User: What is the target, and where does the binder sit on it?

Target sequence: MKKILLAISIVLTIVSCTTDYNMNNTGLANGKFDGTMYDYFHSDSYNWDSLIIMIDRAGLQDLFNGEVEGYEEITFWGPTNNSIRRWMLEGGTGVPKRLKDLSPEECRKYVMTHVVKGKTMLNDIPRGTINMGSVSGGMTMYGEDNKNEMWVYTEQLPYNGVIDVGAVIIKIRSMRTLVDIDIASCNIEPTTGVVHSLHPNYTLGEL

Starting nanobody: DVQLVESGGGLVQPGGSLRLSCAASESSFSRRFMAWYRQGPGEQRELVAVIESSGTTDYADSVKGRFTISRDNAKNMVYLLMSNLRPEDTAVYYCNRNPPGPWGQGTQVTVSS

Structure prediction before any mutation:
Amino acid sequence: MKKILLAISIVLTIVSCTTDYNMNNTGLANGKFDGTMYDYFHSDSYNWDSLIIMIDRAGLQDLFNGEVEGYEEITFWGPTNNSIRRWMLEGGTGVPKRLKDLSPEECRKYVMTHVVKGKTMLNDIPRGTINMGSVSGGMTMYGEDNKNEMWVYTEQLPYNGVIDVGAVIIKIRSMRTLVDIDIASCNIEPTTGVVHSLHPNYTLGEL
Amino acid sequence: DVQLVESGGGLVQPGGSLRLSCAASESSFSRRFMAWYRQGPGEQRELVAVIESSGTTDYADSVKGRFTISRDNAKNMVYLLMSNLRPEDTAVYYCNRNPPGPWGQGTQVTVSS
């Protein structure tokens, strides 16, 4: 009796954990990274080199190392090199041609709009729907410093034409800019929080 | 800093069809939801159709089944195909986002017998 109940509990726990899909999102074996968020960015220079320049110019190393009181864990909506390059190429008049031309204050501004206090994983984000442009469900997040409003929600994709059986994905609508932003990878877990990488077609500054 | 230019309006008989076009001038177009609004004589501007960045569409009850919104992200264009037009569809039509930003000139659609 007790051994059978224990086996049933183990099976149910395993099934519950498998609803936590991180498909096509990280490139890490289980999403966990043995180091800080700052260490993680350095481990994947192909995606994060431009962000590292901005973090370092802004003097934000301590934040991304979990060394700032009140920010021991953060959620980072991470712009990759593609997103920073898109901004440099497409941003119009007044956008600097080189990252080194940004002031430390400007670098802080663009980085901190992607930082949210606390650790919000894929499974923490409710389903959302949109009807005639009006949003329902999901959750609201505000980036640090500027309090830029983000509506963050999940959808479950169809698979082989069957509704609600595919991957669960995260989506954002910036309520400041009214731009929709897709997530390329989610649930990258350094010791200091979680990174969700933004789709390469995101342009820095749109949050 | 989005500029929106509506075109394709005109005079049409009841039961006729028109295709409206909206040209947008920004690189983020494919990632924005877009909408058509209309304003009839002496009326407030009303939302008639939306198209999400995903391509998902929705319509006001008054036009459902008769109007089709679509987009061409390569050309930064939104379209409104209006079929089986009625006199009550007479309005200036505008494209925008929701909530709307600055309005363009719009394009006049007149449905009269």

Advisor: The target is a FAS1 domain-containing protein from Bacteroidales. The site includes its Met132 loop, strand residues Arg173 and Leu178 to Asp180, and loop residues Asn201 and Glu206. Numbering is sequential along each chain, not an antibody scheme. Every structure and outcome here is predicted, and none is measured.

User: Does changing the binder's phenylalanine 33 to glutamine give a better binder?

Advisor: Yes, it is predicted to be better. In CDR1, Phe33 rests against the target's Arg173, whereas Gln33 lies against its Gly133. The binder's Asn98 loses a hydrogen bond to the target's Met132 backbone, but a smaller, polar side chain may suit this spot enough to compensate. This mutant becomes the reference, the design that further changes build on.

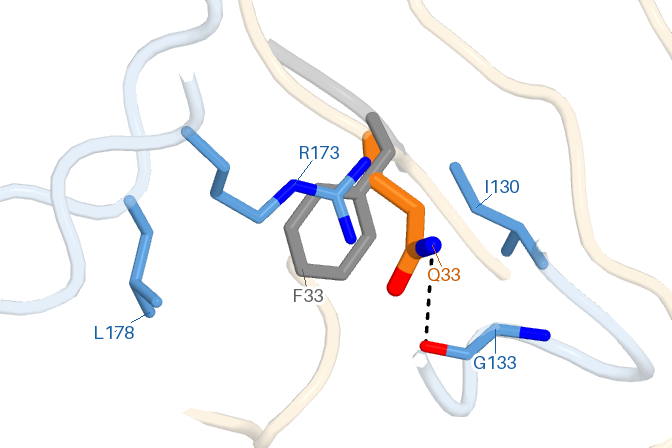
Phenylalanine 33 (gray) to glutamine (orange), with target Ile130, Gly133, Arg173 and Leu178 in blue. In every panel, a dashed line is a polar contact in that particular model; the discussion ignores those that don't recur across predictions.

User: What is the expected effect of aspartate 58 to glutamate?

Advisor: It is expected to diminish binding greatly. Asp58, in CDR2, contacts target Met132 and hydrogen-bonds to its backbone. Glutamate keeps the charge, yet the mutant has no reliable placement, suggesting that an extra methylene is too much.

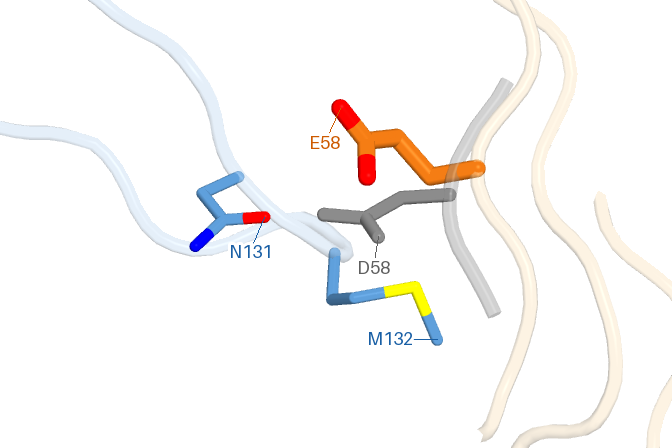
Aspartate 58 to glutamate, beside target Asn131 and Met132.

User: Does serine 53 to lysine improve or worsen binding?

Advisor: It worsens predicted binding sharply. Ser53, in CDR2, sits against target Asp180 and hydrogen-bonds to it. Lysine offers a complementary charge, but no convincing complex emerges, perhaps for lack of room.

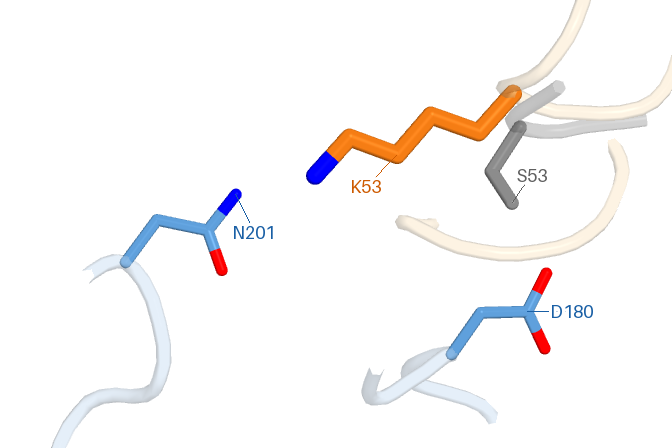
Serine 53 to lysine, overlaid on the reference pose near target Asp180 and Asn201.

User: Does aspartate 58 to tyrosine make a weaker binder?

Advisor: Yes, a much weaker one in the prediction, with no trustworthy pose. The bulky, neutral ring probably cannot reproduce aspartate's bond to the target's Met132 backbone.

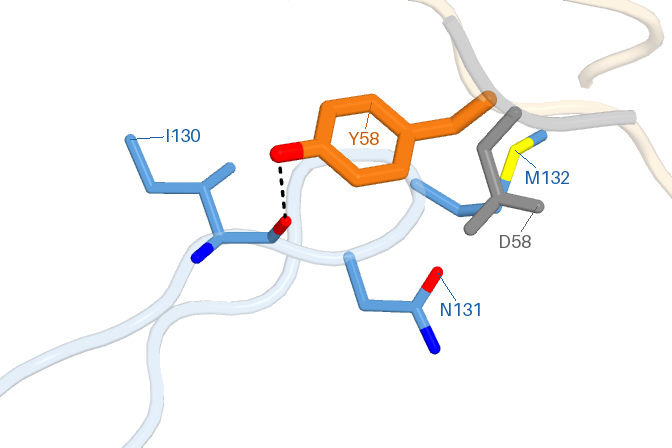
Aspartate 58 to tyrosine, with target Ile130, Asn131 and Met132.

User: Would aspartate 58 to asparagine make the binder better?

Advisor: Probably not; it is modelled as far worse. Asn58 still touches target Met132 but loses the backbone hydrogen bond. The binder's Gln33 and Ser53 also part from target Gly133 and Asp180, respectively. Together, the mutants at 58 suggest that both short reach and negative charge matter.

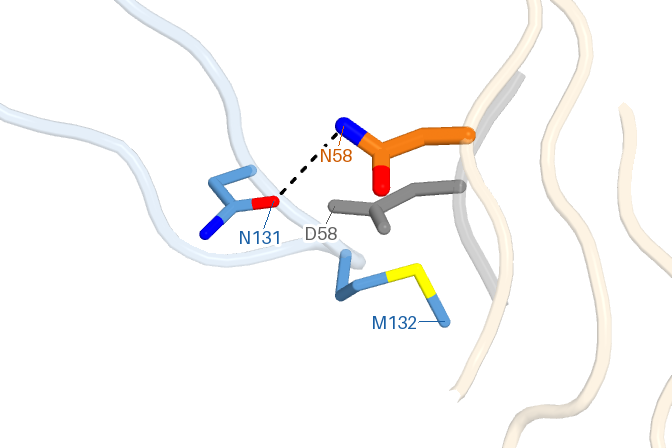
Aspartate 58 to asparagine, next to target Asn131 and Met132.

User: Is the mutant with arginine 31 to tyrosine better than the reference?

Advisor: No, it is predicted to be far poorer. Arg31, in CDR1, lies against target Val179 and Asn201, pairs backbone to backbone with Asp180 and forms a salt bridge with Glu206. Tyrosine leaves the docking uncertain. Losing that bridge may outweigh any relief of repulsion from the target's nearby Arg86.

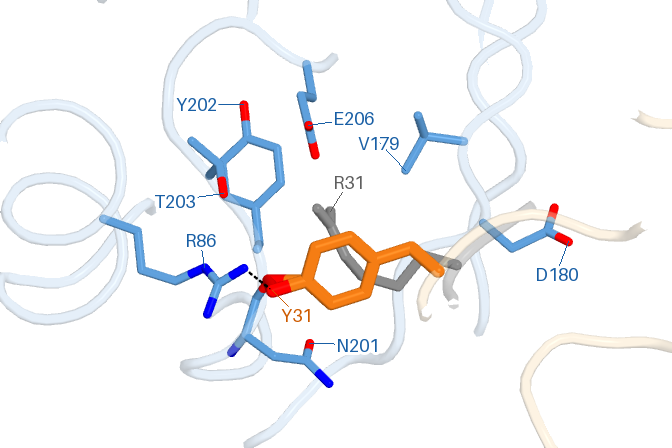
Arginine 31 to tyrosine, among target Arg86, Val179, Asp180, Asn201 and Glu206.

User: What should serine 28 to tryptophan do to binding?

Advisor: It is expected to diminish it severely. Ser28, in CDR1, only grazes target Val179 and Glu206, yet with tryptophan the binder finds no dependable position. A light contact may still leave little space for a large ring.

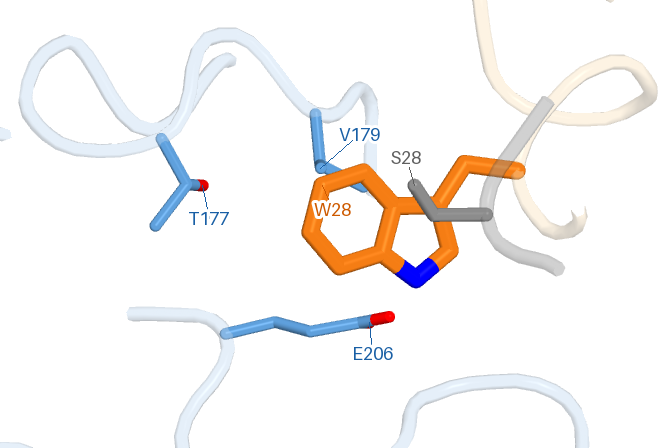
Serine 28 to tryptophan, near target Thr177, Val179 and Glu206.

User: Taken together, do serine 27 to aspartate, glutamine 33 to methionine and tyrosine 59 to asparagine improve or worsen binding?

Advisor: They worsen it in the prediction. Asp27 loses serine's faint contact with target Glu90, Met33 touches target Ile130 as well as Gly133, and Asn59 brushes target Met132 as tyrosine does. The binder's Glu52 loses its salt bridge to target Arg173 and trades one like-charged neighbour, Asp180, for another, Glu155. No single change can be blamed.

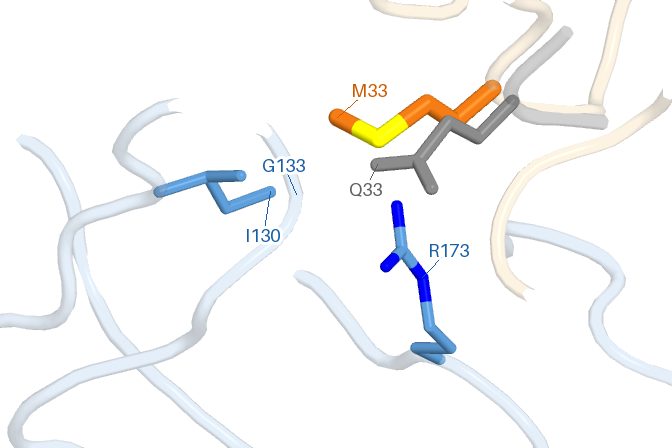
Glutamine 33 to methionine, with target Ile130, Gly133 and Arg173.

User: Is the binder weaker with arginine 32 to glutamate?

Advisor: Yes, it is computed to be far weaker. Arg32, in CDR1, hydrogen-bonds to the target's Thr177 backbone and leans on Val179. The mutant has no credible pose, possibly because glutamate's side chain cannot donate that bond and brings negative charge toward an acidic patch.

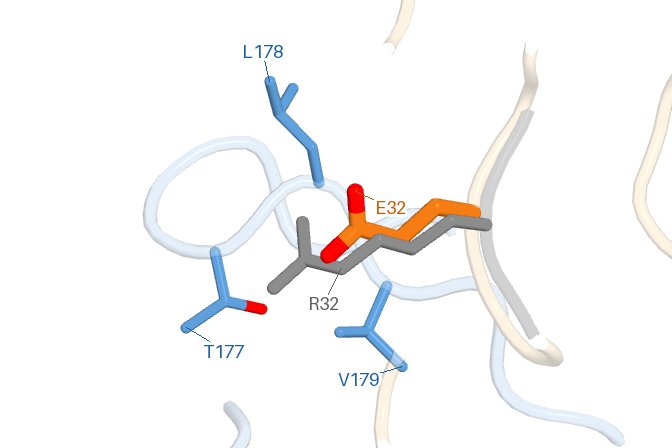
Arginine 32 to glutamate, overlaid on the reference pose by target Thr177, Leu178 and Val179.

User: Would serine 54 to threonine help?

Advisor: Probably not; the prediction is far worse. Either residue at this CDR2 position just skims target Lys171. The binder's Arg32 gains a hydrogen bond to the target's Leu178 backbone, but Ser53 lets go of target Asp180, and Gln33 of target Gly133. Threonine's branched side chain may unsettle the loop.

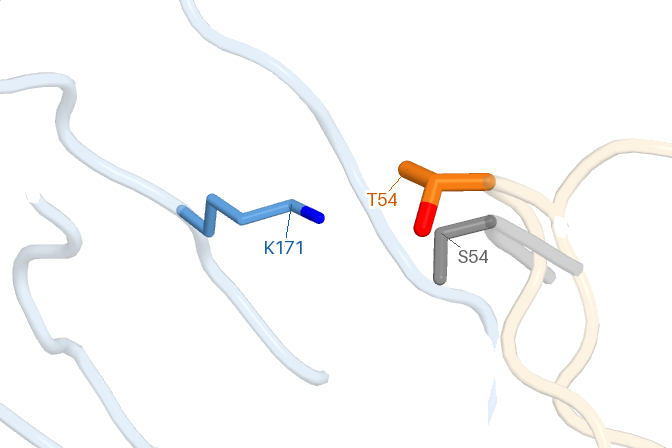
Serine 54 to threonine, beside target Lys171.

User: Does glutamate 52 to glutamine give a better binder than the reference?

Advisor: Yes, it is predicted to be better. Glu52, in CDR2, forms a salt bridge with target Arg173 but also sits near the negative Asp180. Gln52 gives up the bridge and keeps the contact with target Ile130. The binder's Gln33 gains a hydrogen bond to Arg173, and its Val50 meets target Gly133. Removing the repulsion plausibly repays the lost bridge. This mutant is now the reference.

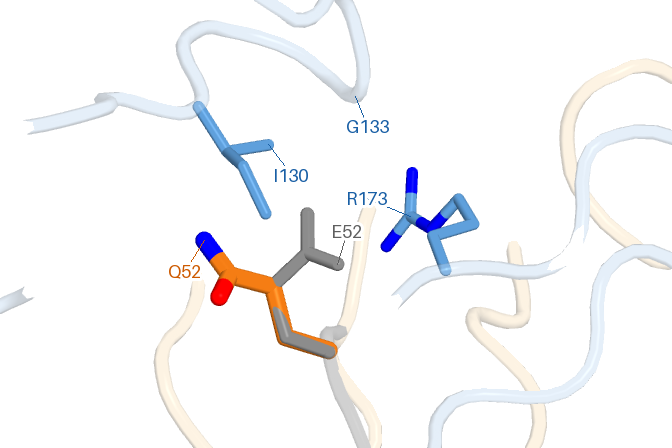
Glutamate 52 to glutamine, with target Ile130, Gly133 and Arg173.

User: What effect is expected from tyrosine 59 to phenylalanine?

Advisor: Essentially none is expected. Both rings make only glancing contact with target Met132, so the hydroxyl seems dispensable. The reference keeps tyrosine.

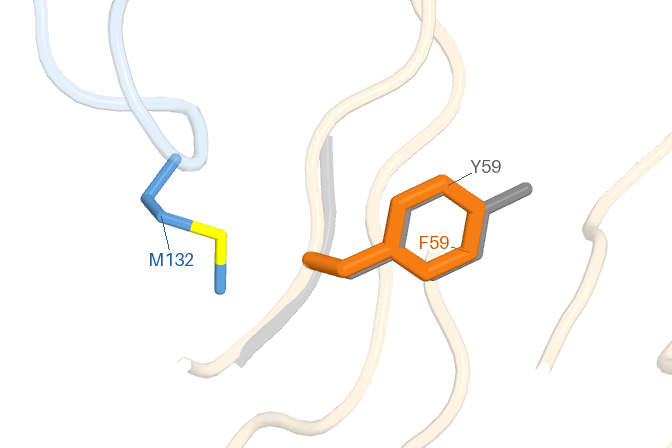
Tyrosine 59 to phenylalanine, near target Met132.

User: Is binding improved or worsened by serine 53 to arginine?

Advisor: Predicted binding is greatly worsened. Serine's close hydrogen bond to target Asp180 gives way to an uncertain pose. As with lysine, a favorable charge apparently cannot make up for a long side chain.

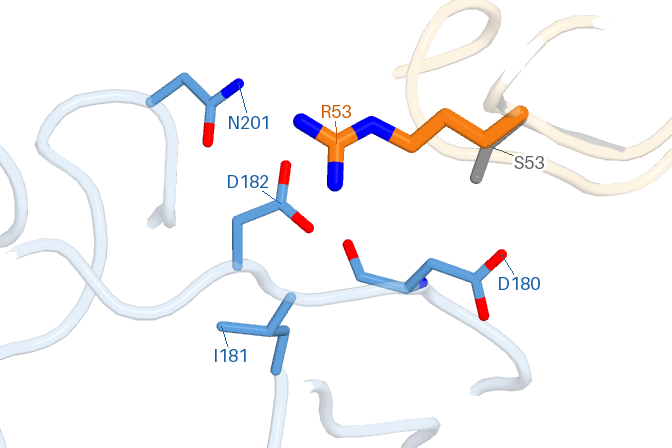
Serine 53 to arginine, overlaid on the reference pose near target Asp180, Asp182 and Asn201.

User: Do arginine 31 to lysine, arginine 97 to tyrosine and proline 100 to arginine together weaken the binder?

Advisor: No, it is in fact predicted to be stronger. Lys31 keeps arginine's contacts, including the salt bridge to target Glu206, and adds hydrogen bonds to target Thr203 and the Asn201 backbone. In CDR3, Tyr97 rests on target Leu178 as arginine does, while neither residue at 100 makes lasting contact.

Elsewhere, the binder's Ser28 gains a hydrogen bond to Glu206, its Arg32 settles against target Val179, and its Asn98 replaces Pro99 against Leu178. The credit cannot be divided, and all three changes enter the reference.

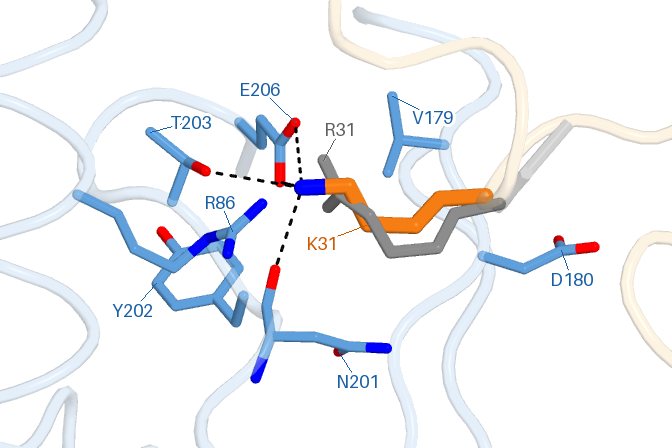
Arginine 31 to lysine, among target Arg86, Val179, Asp180, Asn201, Thr203 and Glu206.

User: Would tyrosine 97 to leucine make the binder better?

Advisor: Probably not; it is modelled as worse, so tyrosine stays. Both side chains lie against target Leu178, and the contacts do not explain the difference.

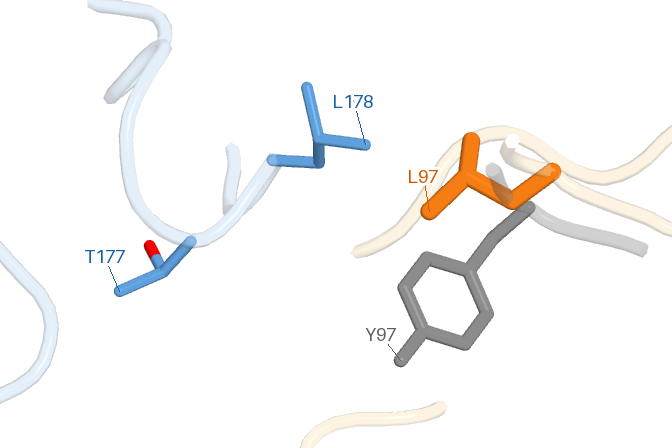
Tyrosine 97 to leucine, beside target Thr177 and Leu178.

User: Which design is best overall?

Advisor: The current reference, which is predicted to bind far better than the start and has a confidently modelled interface. It carries Lys31, Gln33, Gln52, Tyr97 and Arg100.

Final sequence: DVQLVESGGGLVQPGGSLRLSCAASESSFSKRQMAWYRQGPGEQRELVAVIQSSGTTDYADSVKGRFTISRDNAKNMVYLLMSNLRPEDTAVYYCNYNPRGPWGQGTQVTVSS

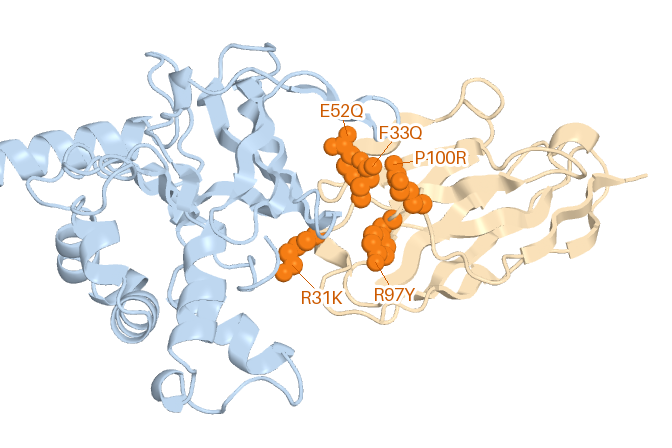
The final complex, with the target pale blue, the binder pale orange and the changed side chains as orange spheres.

User: What does this target want from a binder?

Advisor: The predictions favor short, precisely placed hydrogen-bonding groups: Asp58 at the target's Met132 backbone and Ser53 at its Asp180. They favor positive side chains at binder positions 31 and 32, facing target Glu206 and the Thr177 backbone, and neutral glutamines at 33 and 52, near target Arg173 and Ile130. The binder's Leu47 and Val50 provide nonpolar contact with Met132, and at 97 tyrosine is preferred to leucine against target Leu178.

On the binder, they argue against enlarging the serines at 28, 53 and 54, putting negative charge at 32 or 52, placing tyrosine at 31, or replacing Asp58 even with a close chemical relative.